# An antibody Fv against an OmpR/PhoB-type domain from Bartonella tamiae

A loop tyrosine, flanked by an isoleucine and a glycine, is the most distinctive residue of this site on an OmpR/PhoB-type domain-containing protein from Bartonella tamiae. Around it lie short strands, two helices and an arginine-bearing loop. All structures here are computed, and every verdict on binding is a prediction drawn from a modeled interface, with no measurement behind it.

The target, possibly one domain of a larger protein: MFDYDRATKEQLVDRIFQLEVILEENNRERREINLINHFNITKQQAIILCALLKREIVRSEYILALLDHEFNPTNNLVSVQINNIKKRTGLKINNIYGIGYSLNAEDTQRVKAIAMSSD

The starting Fv: VH: QVQLQQPGTDLVKPGASVKLSCKASGYDITKAVMHWVKQRPGQGLEWIGNILAADDYINQNEKFKNKATLTVDKSSSTAYMHLSSLTSEDSAVYYCAIEIDNPLYWGQGTTLTVSS VL: DIVMTQSQKFMSTSVGDRVSVTCKASQNVYDNLAWYQQKPGQSPKALIYSATTRLSGVPDRFTGSGSGTDFTLTISDVQSEDLTEYFCEQYERLPLTFGGGTKLEIK

This is the structural model for those sequences.
């Protein structure tokens, strides 16, 4: 149990950082679960979809790096997953020719609403 | 609506270099990808490369790696393609094309003639 | 490189006909395929992207179909302004590659 009454400034700062990491991890997991349940997609696909919410264009190498933790890397893994997301969700994921992928503004708003749902 | 302005023609001598321009208006070029495409009769359309203006991230067709250099001047909303060591094989129509949320939206092209 | 093949360079048709232009990719491109129209002396104009999605302002008589390696652009009720050249483009993998084109001509 952390002793807030006796902690130094440095110990309090470290504790805040620890709690921020835990909070963000829980929020990330909740967003992924909401997308999995709504769209009937895999965890990998939910991770990719969450990445598409963060930037206008998400580069293919960044998406591939997100997948390395759970799979042996293979060529074309990103294209396979993007195609599967499109089939399962009906979302308009644009292939930005030779760079990466983007989710259009309308679908970004819909997906954010689902991911942030408190149900 | 986005508009792409390219010079209509350019005439150059073999061995020279040329810098082709493509000015985008009606859209924030930093949110787009600019492509360059070569068209010769009998050769069809050849993709030269693209540039993501936001990051100056460039992809080029290996065929054109030593021929073409792509740049963007964000302040003037103008993409450029520098072609070096020109030969008669470089005589073609060169299109710029902008990628937003759609397939490519094309400029009118510049007809480059390399003639001695 | 992914080779895009349009086996018919020319097709004869008449106003009011239904015509289909085909495009074959040498590798799976999923739905990463676009169709363009090009009139003589003009730049290409996009008709369809993602294999089947018509751009705004493109007439309903233009329909894209297919996925993977085999794609078709179908023009129903051909109009005189449709008698021009059509080509496909794949954007699954670099370098981007185009079909050789198919010219629709009056019968």
């Amino acid at each position: 149990m952390f002793d807030y009454d006796r902690a130094t400034k440095e110990q309090l700062v470290d504790r805040i950082f620890q709690l921020e990491v835990i909070l963000e991890e829980n929020n990330r997991e909740r967003r992924e679960i909401n997308l999995i349940n709504h769209f009937n997609i895999t965890k990998q696909q939910a991770i990719i979809l969450c990445a598409l919410l963060k930037r206008e264009i998400v580069r293919s190498e960044y998406i591939l790096a997100l997948l390395d933790h759970e799979f042996n890397p293979t060529n074309n893994l990103v294209s396979v997953q993007i195609n599967n997301i499109k089939k399962r969700t009906g979302l308009k994921i644009n292939n930005i020719y030779g760079i990466g992928y983007s989710l259009n503004a309308e679908d970004t708003q819909r997906v954010k609403a689902i991911a942030m749902s408190s149900d | 609506q986005v508009q792409l302005q390219q010079p209509g023609t350019d005439l150059v001598k073999p061995g020279a270099s040329v810098k082709l321009s493509c000015k985008a208006s009606g859209y924030d070029i930093t949110k787009a990808v600019m492509h360059w495409v070569k068209q010769r009769p009998g050769q069809g359309l050849e993709w030269i490369g693209n540039i993501l203006a936001a990051d100056d991230y460039i992809n080029q067709n290996e065929k054109f790696k030593n021929k073409a250099t792509l740049t963007v001047d964000k302040s003037s909303s103008t993409a450029y393609m520098h072609l070096s060591s020109l030969t008669s094989e470089d005589s073609a129509v060169y299109y710029c094309a902008i990628e937003i949320d759609n397939p490519l939206y094309w400029g009118q092209g510049t007809t480059l003639t390399v003639s001695s | 490189d992914i080779v895009m093949t349009q086996s018919q360079k020319f097709m004869s048709t008449s106003v009011g006909d239904r015509v289909s232009v085909t495009c074959k990719a040498s590798q799976n491109v999923y739905d990463n395929l676009a169709w363009y129209q090009q009139k003589p002396g003009q730049s290409p104009k996009a008709l369809i992207y993602s294999a089947t999605t018509r751009l705004s302002g493109v007439p309903d008589r233009f329909t894209g179909s297919g996925s993977g390696t085999d794609f078709t652009l179908t023009i129903s009720d051909v109009q005189s302004e449709d008698l021009t050249e059509y080509f496909c483009e794949q954007y699954e993998r670099l370098p981007l590659t185009f079909g050789g084109g198919t010219k629709l001509e009056i019968k």

Numbering runs sequentially along each chain and follows no antibody scheme. Each variant is built on and compared with the template, meaning the best design so far.

At the start, the target's Tyr97 is surrounded by heavy-chain His35, Glu99 and Leu104 and light-chain Tyr91 and Leu96. CDR-H2 covers the target's Ile99 and Arg59, while the light chain reaches its Ser79, Asn83, Lys86 and Asn95.

## The polar rim and the Tyr97 loop

Heavy-chain V33L/N59K with light-chain Y30F/E92L is expected to be a weaker binder. In the template, heavy-chain Val33 packs against the target's Ile99, and heavy-chain Asn59 hydrogen-bonds to the backbone of its Gly98. Light-chain Tyr30 rests on the target's Ser79 and Asn83, and light-chain Glu92 hydrogen-bonds to that serine. A leucine side chain cannot make such a bond, which may contribute, but the variant has no reliable pose to confirm it.

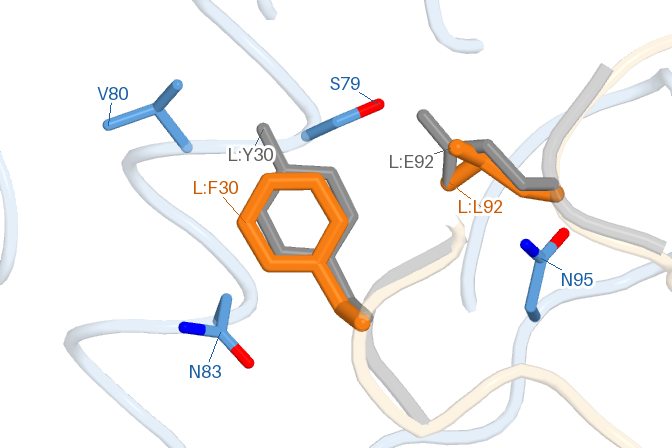
Light-chain Y30F/E92L laid onto the template's pose near Ser79, Val80, Asn83 and Asn95, with old side chains gray, new ones orange and target residues blue. These views use one predicted model apiece and draw its polar contacts as dashes; the text counts only contacts that most of the models share.

The calculation strongly disfavors heavy-chain D55N with light-chain L96F. The first mutation removes the charge that pairs with the target's Arg59, and the second puts a rigid ring where leucine meets its Tyr97. Lost attraction and crowding are both plausible, though the new contacts cannot be modeled with confidence.

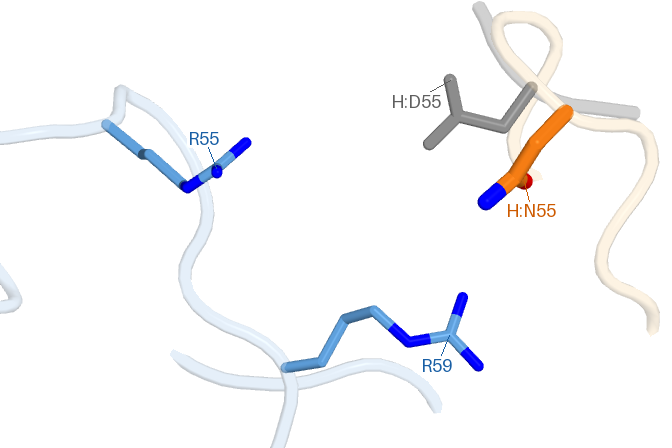
Heavy-chain D55N with the target's Arg55 and Arg59.

Light-chain Y91F/L94F is predicted to be highly deleterious. Tyr91 of this chain packs on the target's Asn95 and Tyr97 and bonds to Asn95 through its own backbone, while light-chain Leu94 lies against the target's Gly98. Phenylalanine could keep that backbone bond, so the old contacts offer no clear explanation, and the variant's placement is uncertain.

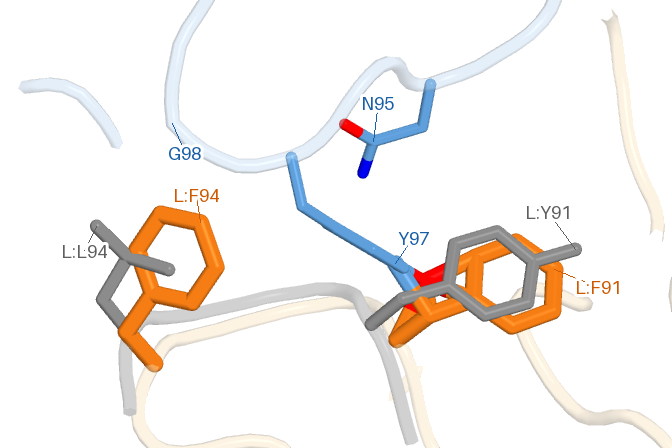
Light-chain Y91F/L94F beside the target's Asn95, Tyr97 and Gly98.

Heavy-chain Y57W/L104M is disfavored by the calculation. It enlarges the ring lying on the target's Arg59 and Ile99, and swaps a branched leucine against its Tyr97 for a more flexible methionine. With no dependable model of the complex, neither mutation can be singled out.

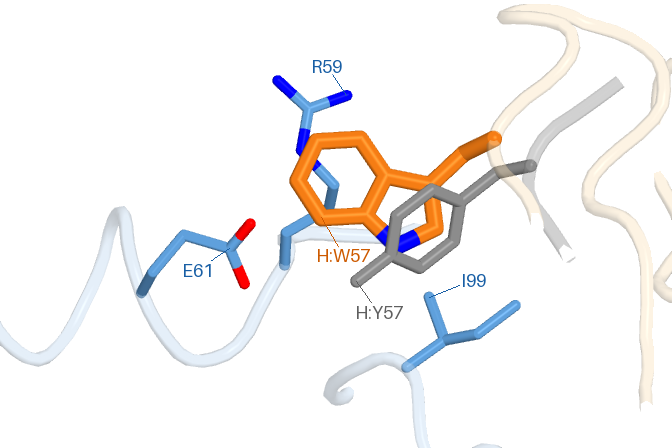
Heavy-chain Y57W with the target's Arg59, Glu61 and Ile99.

Light-chain D31E/L94Q is expected to be a much weaker binder. Glutamate retains the charge of the salt bridge to the target's Lys86 but lengthens its reach, and glutamine brings a polar amide to the contact with the target's Gly98. No convincing pose emerges to show which matters.

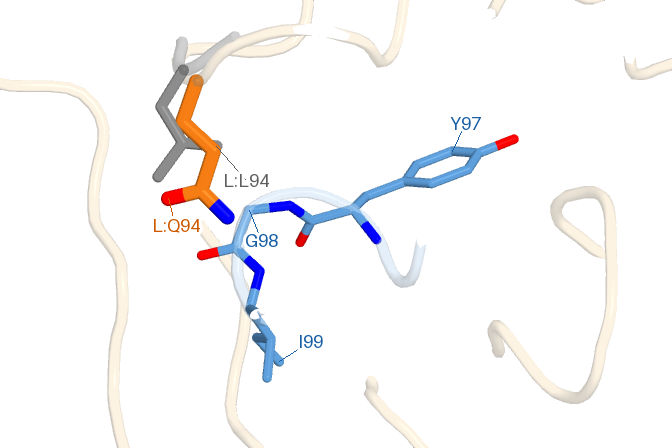
Light-chain L94Q laid onto the template's pose near the target's Tyr97, Gly98 and Ile99.

Combining heavy-chain Y57H with light-chain Y30S/D31E/L94Y is also predicted to be strongly deleterious. Two tyrosines shrink, one over the target's Arg59 and Ile99 and one over its Ser79 and Asn83, while the side chains facing its Lys86 and Gly98 grow. Reduced packing is a possible cause, but the binder cannot be placed reliably.

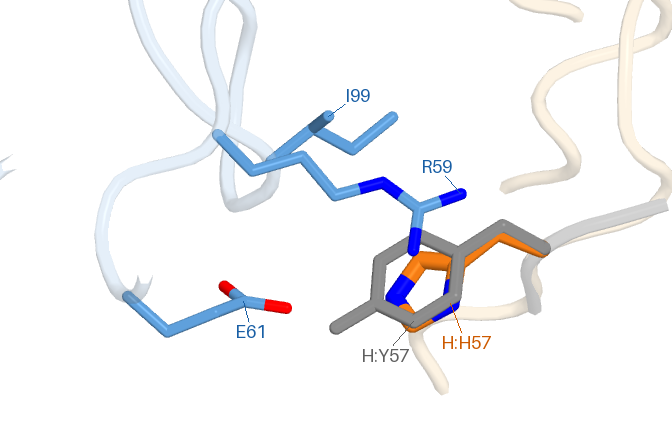
Heavy-chain Y57H laid onto the template's pose near the target's Arg59, Glu61 and Ile99.

## CDR-H2 and CDR-L3

Heavy-chain D55W with light-chain Y91N is heavily disfavored in the calculation. Tryptophan cannot form the salt bridge to the target's Arg59, and asparagine offers a small polar group where a ring covered its Asn95 and Tyr97. Either could be costly, although the new geometry remains unresolved.

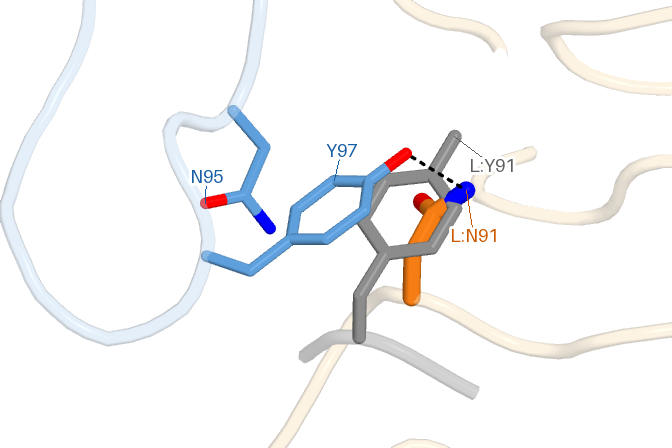
Light-chain Y91N beside the target's Asn95 and Tyr97.

A much weaker binder is expected from heavy-chain L52V/Y57W. Both original residues pack on the target's Ile99, and the tyrosine also covers its Arg59. The shorter valine may fall short of the isoleucine, though there is no trustworthy pose in which to check. The starting design remains the template.

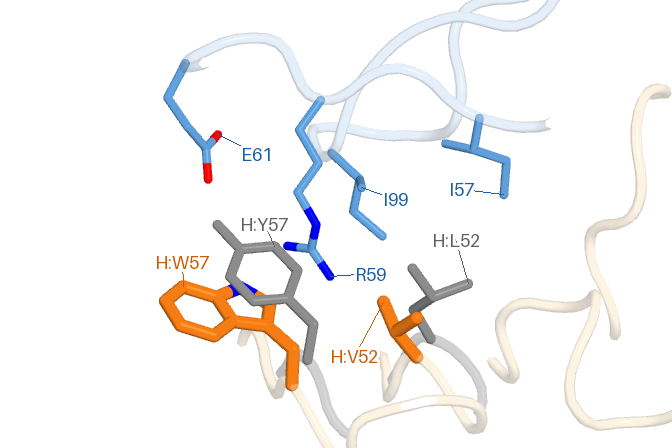
Heavy-chain L52V/Y57W with the target's Ile57, Arg59, Glu61 and Ile99.

Heavy-chain L52Y with light-chain Y91V is expected to be a much stronger binder, and it becomes the template. Heavy-chain Tyr52 keeps the contact with the target's Ile99 and extends to its Ile57, so one ring spans two hydrophobic side chains. Light-chain Val91 gives up packing on the target's Asn95, yet keeps the backbone hydrogen bond to it and the packing on Tyr97. A ring is therefore dispensable at light-chain position 91 in this setting. The wider hydrophobic contact is a plausible source of the gain, but neither mutation is tested alone.

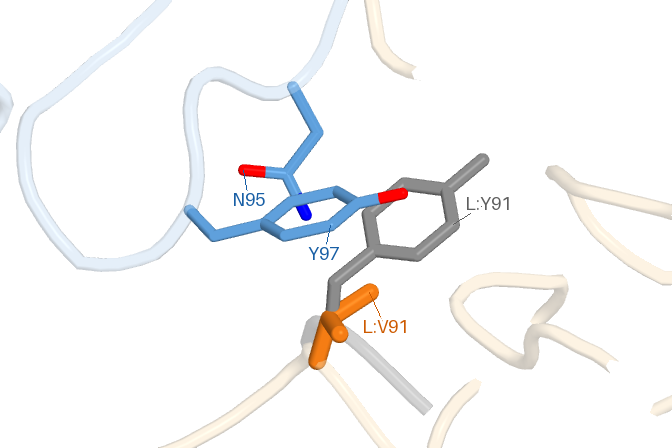
Light-chain Y91V beside the target's Asn95 and Tyr97.

Heavy-chain N50S/Y57W with light-chain E92D/L94Y is predicted to be beneficial, and all four mutations pass into the template. Before the change, heavy-chain Tyr57 packs on the target's Arg59, Glu61 and Ile99 and hydrogen-bonds to Glu61. Tryptophan lets go of Glu61 but spreads across Arg55, Ile57, Arg59 and Ile99, a surface of aliphatic and flat cationic groups that suits an indole. Light-chain Asp92 preserves the hydrogen bond to the target's Ser79, and heavy-chain Asn102 gains packing on its Tyr97.

There are losses too. Heavy-chain Ser50 no longer bonds to the backbone of the target's Tyr97, and light-chain Tyr94 only grazes its Ser60, Glu61 and Gly98. The salt bridges to the target's Arg59 and Lys86 both disappear. Heavy-chain Y57W and light-chain L94Y each appeared in disfavored variants earlier, so their value may depend on accompanying mutations, perhaps on the neighboring heavy-chain Tyr52 in the tryptophan's case.

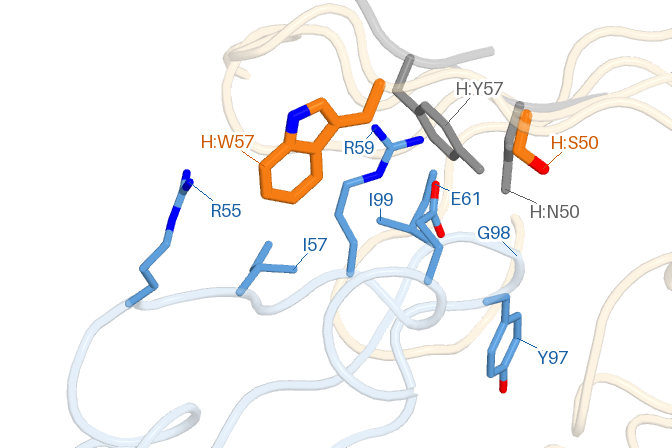
Heavy-chain N50S/Y57W with the target's Arg55, Ile57, Arg59, Glu61, Tyr97, Gly98 and Ile99.

## CDR-H3 and CDR-L1

Heavy-chain W57N/E99R with light-chain Y94A/L96K is predicted to be severely deleterious. It removes the broad indole contact and reverses the charge of heavy-chain Glu99, which packs on the target's Ile96 and Tyr97 and bonds to the Tyr97 backbone. The two light-chain residues make only marginal contact in the template, but lysine brings another positive charge near the target's Tyr97. The variant has no credible pose, so these remain possible causes only.

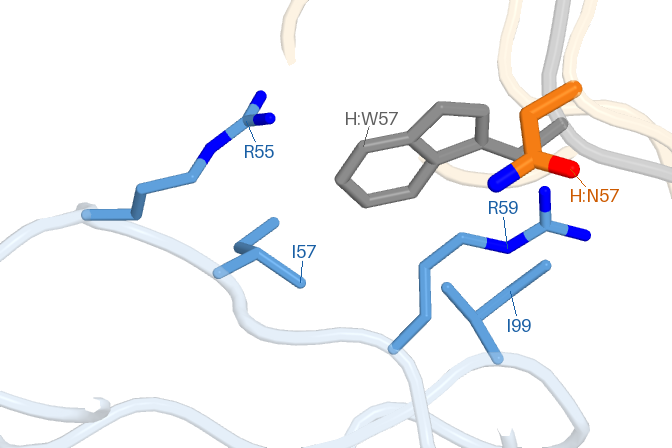
Heavy-chain W57N laid onto the template's pose near the target's Arg55, Ile57, Arg59 and Ile99.

The calculation strongly disfavors heavy-chain E99D with light-chain D31E/N32S/Y49V. Two hydrogen-bonding side chains become shorter: heavy-chain Glu99 at the backbone of the target's Tyr97, and light-chain Asn32 at its Asn95. Light-chain Asp31 and the framework residue Tyr49 merely brush the target's Lys86 and Tyr97, respectively. Insufficient reach is a reasonable inference, though the complex is too uncertain to show it.

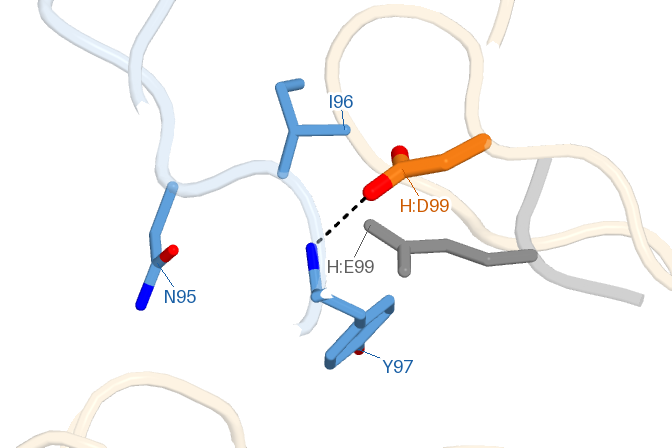
Heavy-chain E99D beside the target's Asn95, Ile96 and Tyr97.

Heavy-chain I58L/N59L with light-chain Y30N/Y49W is expected to bind far more weakly. Leucine at heavy-chain position 59 cannot make the side-chain bond to the backbone of the target's Gly98, and light-chain position 30 loses the ring that lies on its Asn83. The other two positions have only glancing contacts, with the target's Arg59 and Tyr97. No pose is secure enough to separate these effects.

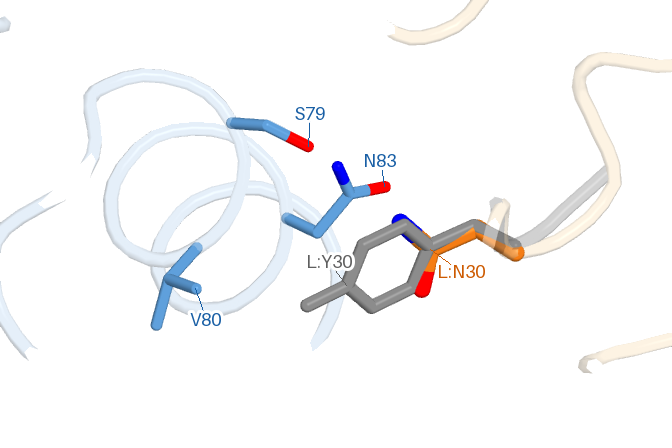
Light-chain Y30N laid onto the template's pose near the target's Ser79, Val80 and Asn83.

Heavy-chain E99V with light-chain Y30L is predicted to be markedly deleterious, and the binder shifts on the target. Heavy-chain Val99 still packs on the target's Ile96 and Tyr97 but loses the hydrogen bond to the Tyr97 backbone. Light-chain Leu30 meets the target's Ser79 and Val80 in place of Asn83. Heavy-chain Trp57 leaves the target's Arg55 and Ile57, and heavy-chain Asn59 loses its bond to Gly98.

The salt bridges to the target's Arg59 and Lys86 return, and light-chain Tyr36 gains a hydrogen bond to its Tyr97. These additions do not rescue the variant, which suggests that the backbone bonds and CDR-H2 packing are worth more.

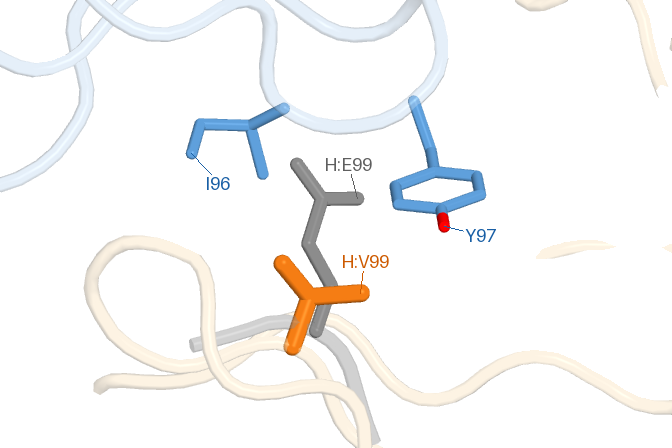
Heavy-chain E99V beside the target's Ile96 and Tyr97, with the old binder laid onto the new pose.

A far weaker binder is predicted for heavy-chain L104I with light-chain Y30K. Isoleucine moves the branch point of a side chain that packs on the target's Tyr97, and lysine replaces the ring on its Asn83 with a flexible cation. Poorer fit at either place is conceivable, but no well-defined pose is available to judge.

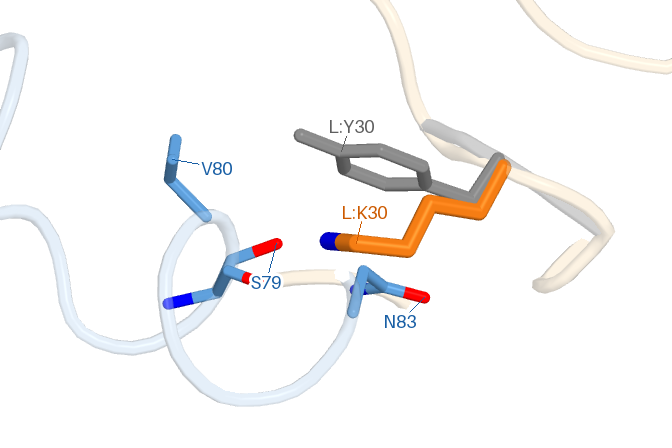
Light-chain Y30K laid onto the template's pose near the target's Ser79, Val80 and Asn83.

## The whole interface

The best design carries heavy-chain N50S/L52Y/Y57W and light-chain Y91V/E92D/L94Y. It is expected to be a much stronger binder than the starting Fv, with moderate confidence in its modeled interface. In this model, heavy-chain Asp55 pairs with the target's Arg55, and heavy-chain Asn102 hydrogen-bonds to its Asn95 and Tyr97.

Its sequence: VH: QVQLQQPGTDLVKPGASVKLSCKASGYDITKAVMHWVKQRPGQGLEWIGSIYAADDWINQNEKFKNKATLTVDKSSSTAYMHLSSLTSEDSAVYYCAIEIDNPLYWGQGTTLTVSS VL: DIVMTQSQKFMSTSVGDRVSVTCKASQNVYDNLAWYQQKPGQSPKALIYSATTRLSGVPDRFTGSGSGTDFTLTISDVQSEDLTEYFCEQVDRYPLTFGGGTKLEIK

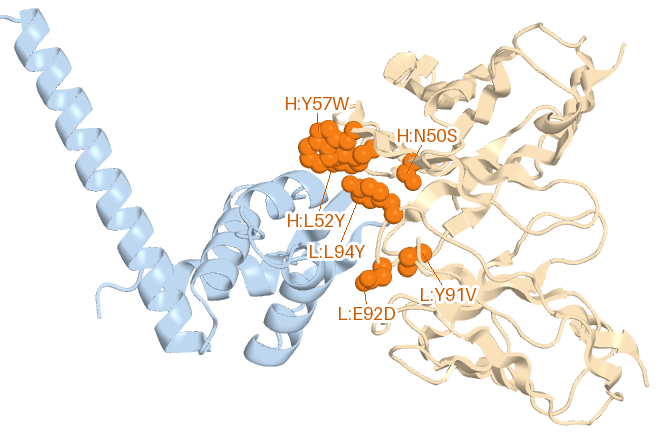
The whole final complex, with the target pale blue, the binder pale orange and side chains that differ from the start as orange spheres.

## What the target wants

The predictions favor enclosing the target's Tyr97 with heavy-chain His35, Glu99, Asn102 and Leu104 and a compact light-chain Val91. They favor polar side chains that reach the backbone of that loop, namely heavy-chain Glu99 and Asn59. The target's Asn95 takes hydrogen bonds from light-chain Asn32 and the backbone of light-chain residue 91.

Over the target's Ile57, Ile99 and two arginines, the calculation prefers large aromatics together at heavy-chain positions 52 and 57, with Val33 and Asp55 of that chain alongside. On the helix, it retains a short acid at light-chain position 92 for the target's Ser79 and a tyrosine at light-chain position 30 for its Asn83.

The predictions discourage shrinking the CDR-H2 aromatics, replacing heavy-chain Glu99, Asn59 or Leu104 or light-chain Tyr30, and trading backbone bonds for salt bridges at the rim. Every variant combines mutations, so each of these single-position preferences is an inference.